Mutating a nanobody against a Burkholderia pseudomallei pentapeptide repeat protein

The target is a pentapeptide repeat-containing protein from Burkholderia pseudomallei, possibly a single domain of it: MSDLVHTALAALADTRTLTGIDLSDADLSGRDLSGCTFERVSLRGANLSAAQLDATRWLHCDLTGARLDGATR

The starting nanobody, numbered sequentially along its chain, is: QVQLQESGGGLVQAGGSLRLSCAASGGIRRILSMAWFRQAPGKAREFAAGISSSGGSTDYEDSVKGRFTISRDNAKNTMYLQMNSLKPEDTAVYYCAALASIDDDTEEDEEFKLYWGKGTQVTVSS

All structures and binding effects here are computed rather than measured, and they could be mistaken.

1. Consider Leu99Gly, in the binder's CDR3. Does it raise, lower, or preserve predicted binding? It lowers it sharply. Leu99 rests against Thr7 and Ala8 of the target's helix and against Ile21 in a target loop. Glycine has no side chain to fill that space, and the variant has no reliable pose. The starting design remains the current lead.

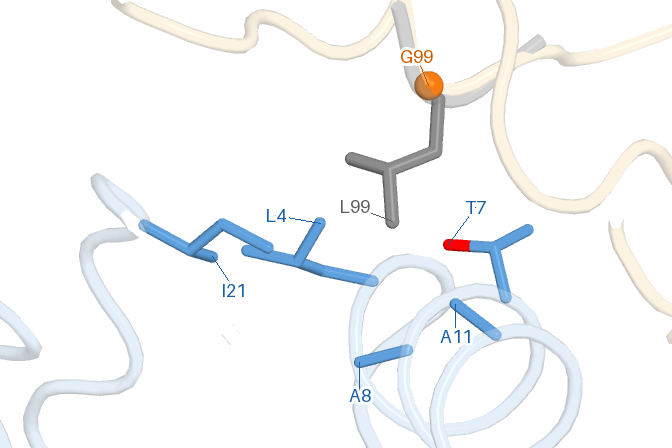
Leu99Gly, laid onto the earlier design's pose near target Thr7, Ala8 and Ile21, with the old side chain gray, the new residue orange and the target's residues blue. Dashes in these pictures mark polar contacts in a single prediction; a bond that most other predictions lack is treated as absent in the text.

2. Is the predicted effect of Ile51Phe with Ser52Gly, both in CDR2, positive, negative, or null? Strongly negative. Ile51 has no steady contact, and phenylalanine only grazes the target's Ala10. Ser52 sits against the target's Asp14, which glycine hardly reaches. The binder's Glu111 also loses its contact with target Gly20 and its salt bridge to target Arg40. Either mutation could be responsible.

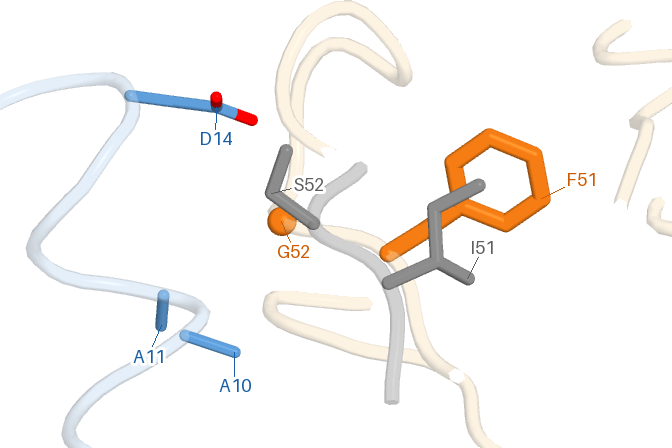
Ile51Phe and Ser52Gly beside target Ala10, Ala11 and Asp14.

3. Would you keep the Leu99Met variant or drop it? Drop it; predicted binding suffers badly. Methionine is hydrophobic and about leucine's size, yet the contacts with target Thr7, Ala8 and Ile21 give way to an uncertain pose. Taken with the glycine result, this suggests that the site needs leucine's branched shape as well as its greasiness.

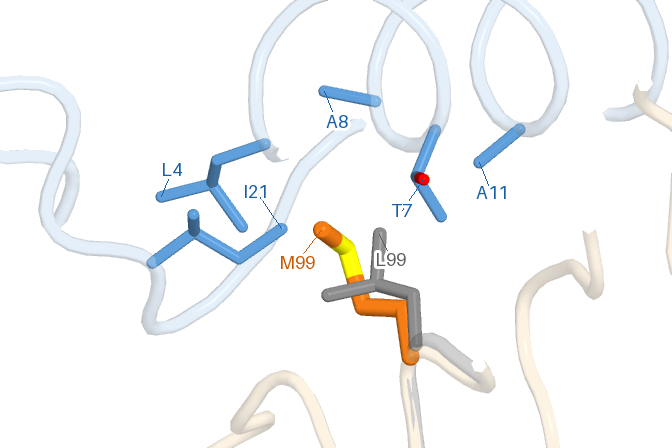
Leu99Met near target Thr7, Ala8 and Ile21.

4. So if I introduce Leu114His in CDR3, does predicted binding go down? No, it holds about steady. Histidine lies against the same target helix residues as leucine, Asp3, Leu4 and Thr7, so this partly polar patch seems to accept either. The binder's Glu111 again loses its contacts, a hint that they are dispensable. With no clear gain, the current lead keeps Leu114.

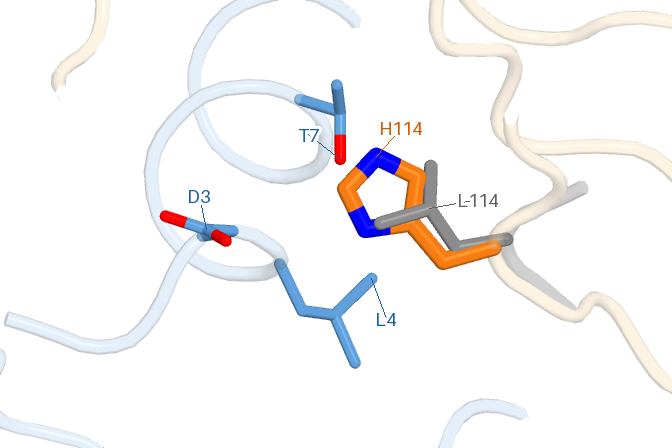
Leu114His against target Asp3, Leu4 and Thr7.

5. Consider Ser33Tyr, in CDR1. Does it raise, lower, or preserve binding in the prediction? It raises it. Serine hydrogen-bonds to the backbone of the target's Thr7 and touches Ala10 and Ala11. Tyrosine gives up that bond but lies against all three, and its broad ring plausibly covers these small side chains better. Although the binder's Glu111 loses its contacts once more, this variant becomes the current lead.

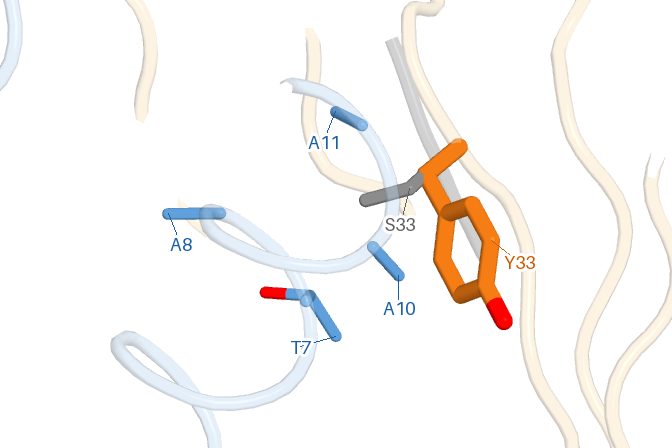
Ser33Tyr against target Thr7, Ala10 and Ala11.

6. Is the effect of Ser52Arg, Ser57Gly and Leu99Glu on predicted affinity positive, negative, or null? Negative, by a wide margin, and no dependable pose emerges. In the current lead, Ser52 touches the target's Asp14, Ser57 brushes it, and Leu99 meets target Ala8 and Ile21. A charge placed against those two nonpolar residues is the likeliest culprit, though the CDR2 mutations may contribute.

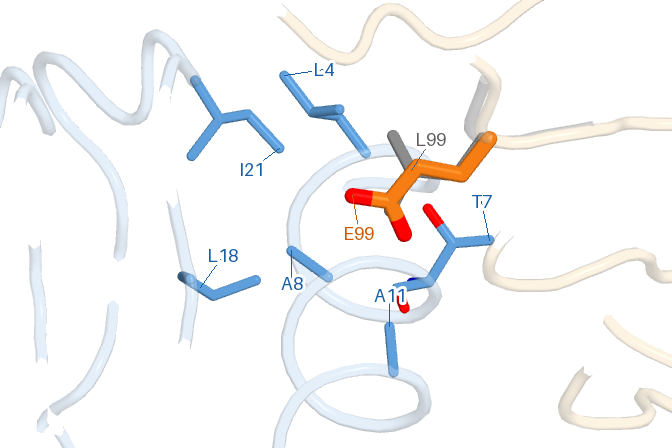
Leu99Glu, laid onto the earlier design's pose, near target Ala8, Leu18 and Ile21.

7. Would you keep Glu111Lys with Phe112Thr, both in CDR3, or drop them? Keep them; predicted binding improves. Position 111 only skims the target's Gly20, before and after. Thr112 retains phenylalanine's backbone-to-backbone hydrogen bond with Gly20, adds a hydrogen bond to the backbone of target Thr19, and touches target Ile21. Elsewhere, binder Ser53 gains a hydrogen bond to target Asp14 and binder Glu110 meets Thr19, while binder Leu99 leaves Ile21. A small hydroxyl-bearing side chain plausibly suits the exposed backbone, but neither mutation is tested alone. Both enter the current lead.

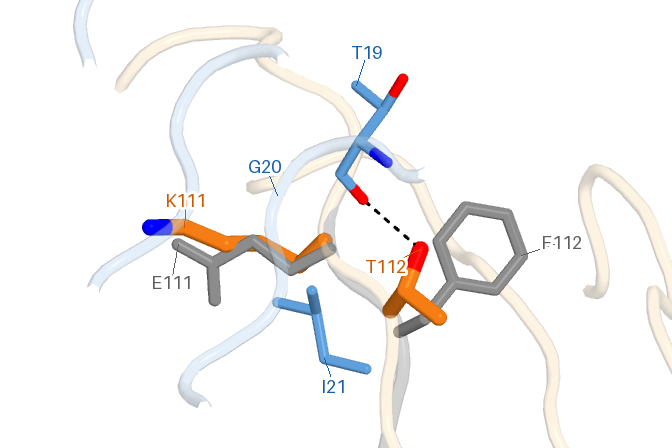
Glu111Lys and Phe112Thr beside target Thr19, Gly20 and Ile21.

8. If I now introduce Leu32Met in CDR1 and Thr112Ile in CDR3, does predicted binding go down? Yes, it drops steeply. Leu32 rests on the target's Ala11, whereas methionine makes only glancing contacts. Isoleucine is branched like threonine but lacks its hydroxyl; it keeps the backbone bond to target Gly20 and loses Thr19 and Ile21. Three other contacts go too: binder Ser53 with Asp14, Leu99 with Ala8, and Glu110 with Thr19. The damage seems spread across the interface.

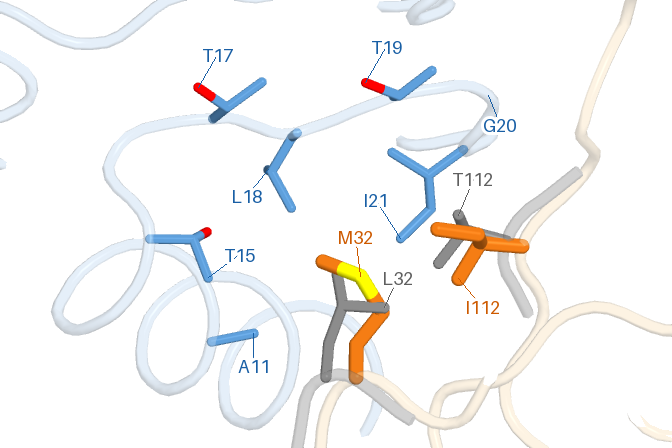
Leu32Met and Thr112Ile near target Ala11, Thr19, Gly20 and Ile21.

9. Consider Thr106Ser, Glu107Asp and Asp109Arg, all in CDR3. Do they raise, lower, or preserve predicted binding? They raise it. Positions 106 and 107 make no steady target contact in either form. Asp109 forms a salt bridge with the target's Arg40, and arginine stays against that residue while bringing like charges together, which is normally unfavorable. The contacts do not explain the gain. All three mutations join the current lead.

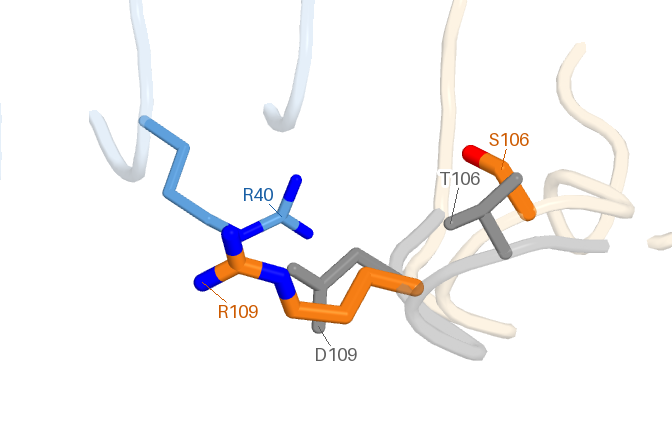
Asp109Arg and Thr106Ser, shown with target Arg40.

10. Is the computed effect of Tyr33Phe, Ser53Asn and Glu110Arg positive, negative, or null? Heavily negative. Phe33 keeps the target's Ala10 and Ala11 but loses Thr7, and Asn53 fails to reproduce serine's hydrogen bond to target Asp14. Arg110 loses glutamate's contact with target Thr19 and its backbone hydrogen bond to target Arg40, perhaps through charge repulsion. Binder Leu32, Ser54 and Leu99 each shed a contact too, so no single mutation can be blamed.

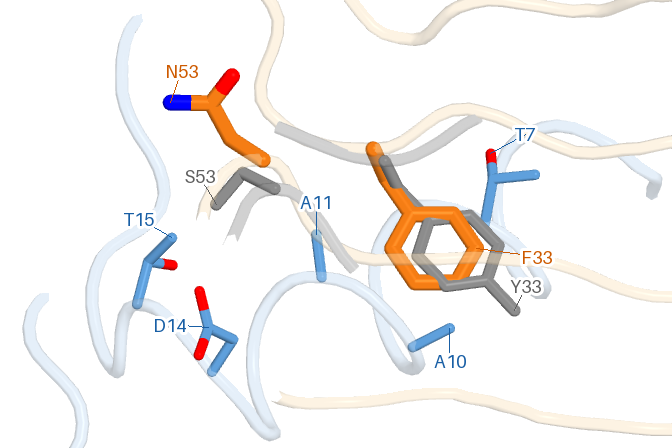
Tyr33Phe and Ser53Asn near target Thr7, Ala10, Ala11 and Asp14.

11. Would you keep a variant carrying Tyr33Ala and Arg109Ser? Drop it; predicted binding is far weaker. Ala33 touches the target's two helix alanines but misses Thr7, while Ser109 stays against target Arg40 without the like charge. Binder Ser52 gains a hydrogen bond to Asp14 and Leu99 regains Ile21, but binder Phe37, Ser53 and Glu110 each lose a contact. Losing the tyrosine ring is a plausible cause, though it is not isolated here.

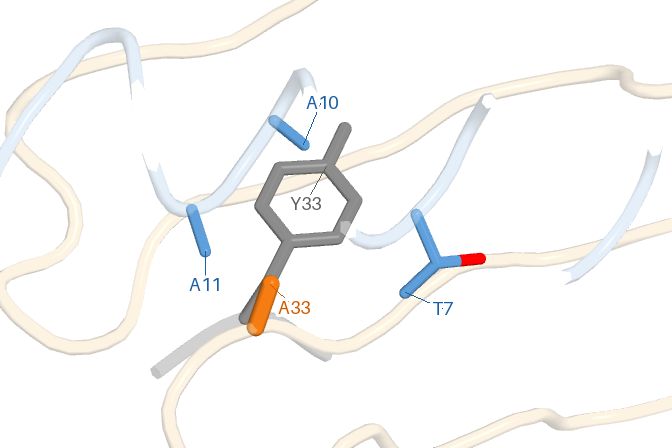
Tyr33Ala beside target Thr7, Ala10 and Ala11.

12. So if I introduce Ser53Ala, Ser106Thr and Thr112Phe, does predicted binding go down? Yes, it drops. Position 106 still has no steady contact. Ala53 cannot make serine's hydrogen bond to the target's Asp14, and Phe112 keeps target Gly20 and Ile21 but loses the bond to Thr19. Binder Leu32, Ser54 and Leu99 also lose a contact apiece. Removing two bonding hydroxyls probably accounts for some of the decline.

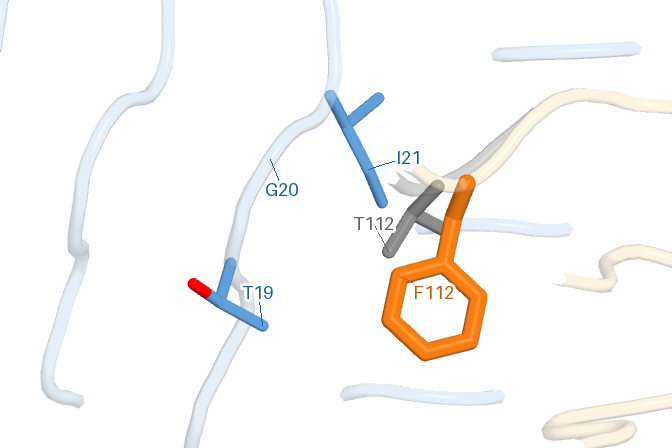
Thr112Phe beside target Thr19, Gly20 and Ile21.

13. Consider Glu110Asp with Lys111Leu. Does the pair raise, lower, or preserve modelled binding? It lowers it greatly. Asp110 keeps the backbone hydrogen bond to the target's Arg40 but, being one carbon shorter, no longer meets Thr19. Lys111 only brushes target Thr19 and Gly20, and leucine brushes Gly20 alone. Over in CDR2, binder Ser54 loses its backbone bond to target Asp14. These changes look modest for so large a fall.

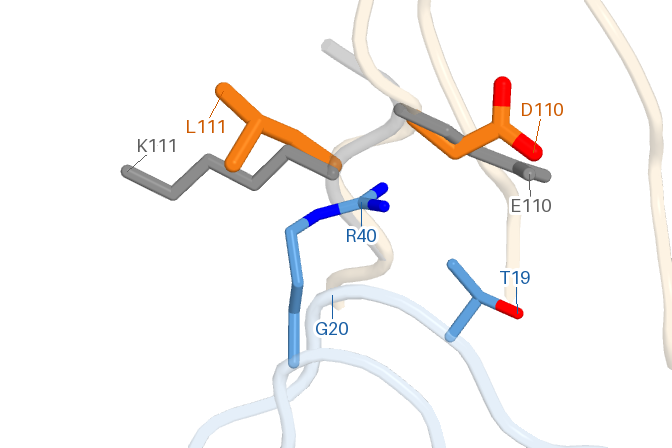
Glu110Asp and Lys111Leu near target Thr19, Gly20 and Arg40.

14. Is the effect of Leu32Glu with Ser53His on predicted affinity positive, negative, or null? Decidedly negative. Glutamate trades leucine's nonpolar contact with the target's Ala11 for faint touches on Ala11 and Thr15. Histidine loses serine's hydrogen bond to target Asp14, and binder Ser54 loses its backbone bond there too. Charge may be unwelcome at 32, or bulk at 53, or both.

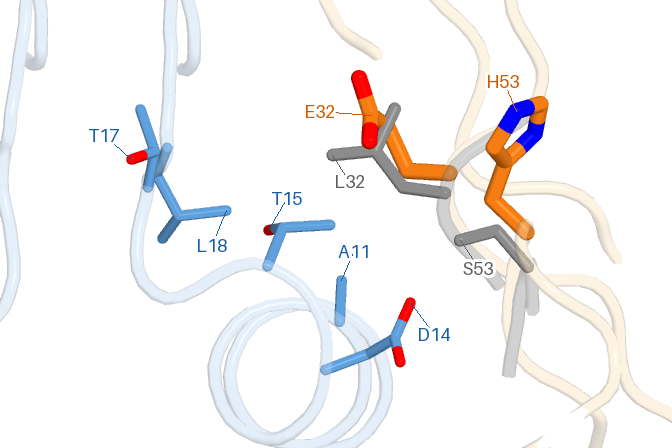
Leu32Glu and Ser53His near target Ala11, Asp14 and Thr15.

15. Would you keep or drop Glu110Asp paired with Lys111Glu? Drop it; predicted binding suffers severely. Asp110 again keeps its backbone bond to the target's Arg40 and loses Thr19, and binder Ser54 again loses its backbone bond to Asp14. Glu111 only skims target Gly20, without recovering its original salt bridge. The mutation shared with trial 13 casts suspicion on Asp110, but both variants also remove Lys111.

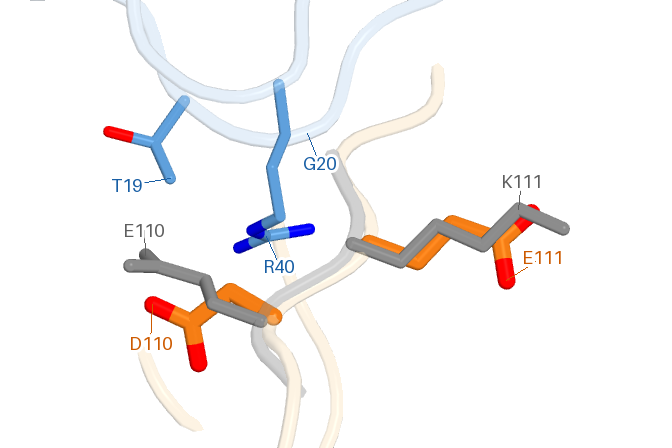
Glu110Asp and Lys111Glu near target Thr19, Gly20 and Arg40.

16. If I introduce Leu99Phe, Arg109Asp and Leu114Gly, does predicted binding go down? Yes, dramatically, and the binder cannot be placed with confidence. In the current lead, the two leucines together cover the target's Asp3, Leu4, Thr7 and Ala8. Phenylalanine may crowd that helix while glycine leaves a gap. Asp109 could in principle pair with target Arg40 again, but it does not rescue the variant.

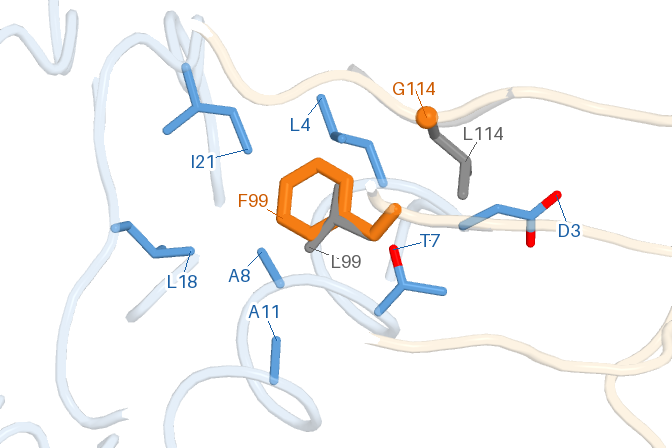
Leu99Phe and Leu114Gly, laid onto the earlier design's pose, near target Asp3, Leu4, Thr7 and Ala8.

17. Consider Tyr33Glu, Arg109Val and Leu114Phe. Do they raise, lower, or preserve predicted binding? They lower it drastically. Glutamate replaces the ring covering the target's Thr7, Ala10 and Ala11, valine replaces the arginine beside target Arg40, and phenylalanine adds bulk by target Asp3, Leu4 and Thr7. A charge facing the alanines seems a poor match, but without a trustworthy pose the causes cannot be separated.

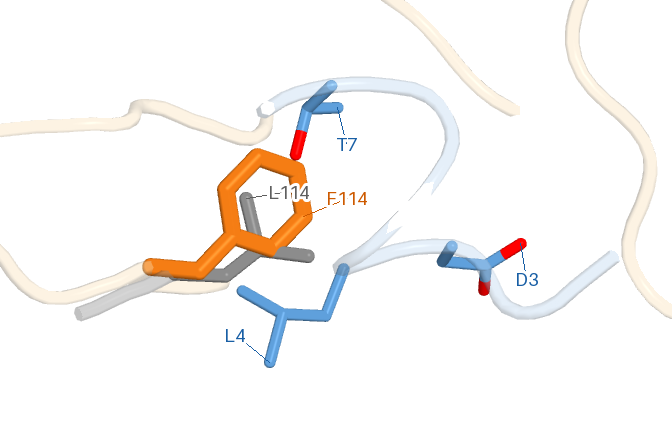
Leu114Phe, laid onto the earlier design's pose, near target Asp3, Leu4 and Thr7.

18. Is the predicted effect of Ser54Glu, Leu99Arg and Leu114Lys positive, negative, or null? Strongly negative, with no convincing pose. Ser54 hydrogen-bonds to the target's Asp14 through both backbone and side chain, and glutamate would set one acid beside another. The other mutations replace both helix-facing leucines with long, charged side chains. Any of these could do harm.

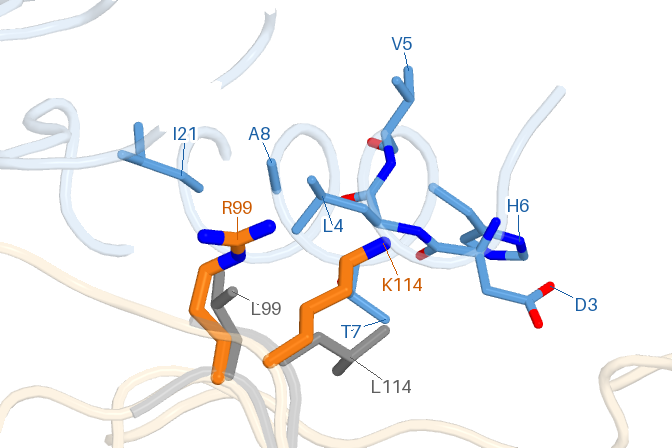
Leu99Arg and Leu114Lys, laid onto the earlier design's pose, near target Asp3, Leu4, Thr7 and Ala8.

The best design overall comes from trial 9 and carries Ser33Tyr, Thr106Ser, Glu107Asp, Asp109Arg, Glu111Lys and Phe112Thr. It is predicted to bind far better than the start, with a confidently modelled interface.

Its sequence is: QVQLQESGGGLVQAGGSLRLSCAASGGIRRILYMAWFRQAPGKAREFAAGISSSGGSTDYEDSVKGRFTISRDNAKNTMYLQMNSLKPEDTAVYYCAALASIDDDSDEREKTKLYWGKGTQVTVSS

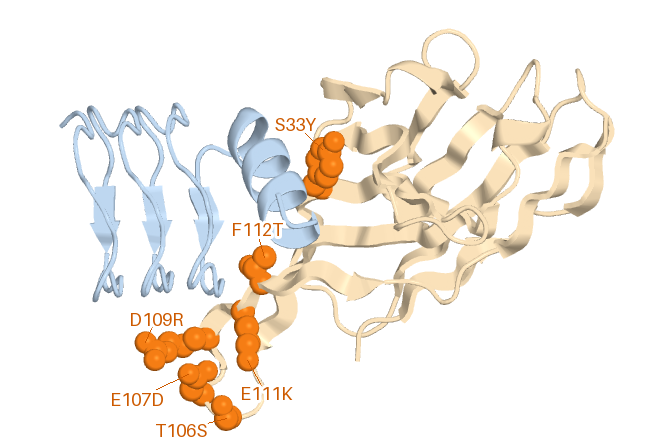
The whole final complex, with the target pale blue, the binder pale orange and the side chains that differ from the start as orange spheres.

What, then, does this target want? Along its helix, the predictions favor well-fitted, uncharged side chains: Leu99 against target Thr7 and Ala8, Tyr33 across Thr7, Ala10 and Ala11, and Leu32 on Ala11. Binder position 114 takes leucine or histidine. The binder's framework also contributes, though it is never varied: Phe37, Phe47 and Trp116 lie against the helix, and Arg45 forms a salt bridge with target Asp3.

Around the target's Asp14, the predictions favor small hydrogen-bonding residues, the binder's serines at 52, 53 and 54. Along target Thr19 to Ile21, they favor Thr112 for its bonds to the backbone, alongside Glu110 and Lys111. These preferences rest on combined mutations and are less certain.

The clearest thing to avoid is replacing the binder's Leu99, where even methionine is predicted to bind far worse. The predictions also counsel against new charges facing the helix, bulk beside target Asp14 and shortening binder Glu110. They do not require a salt bridge to target Arg40, since the design improves in the trials that give up both original ones.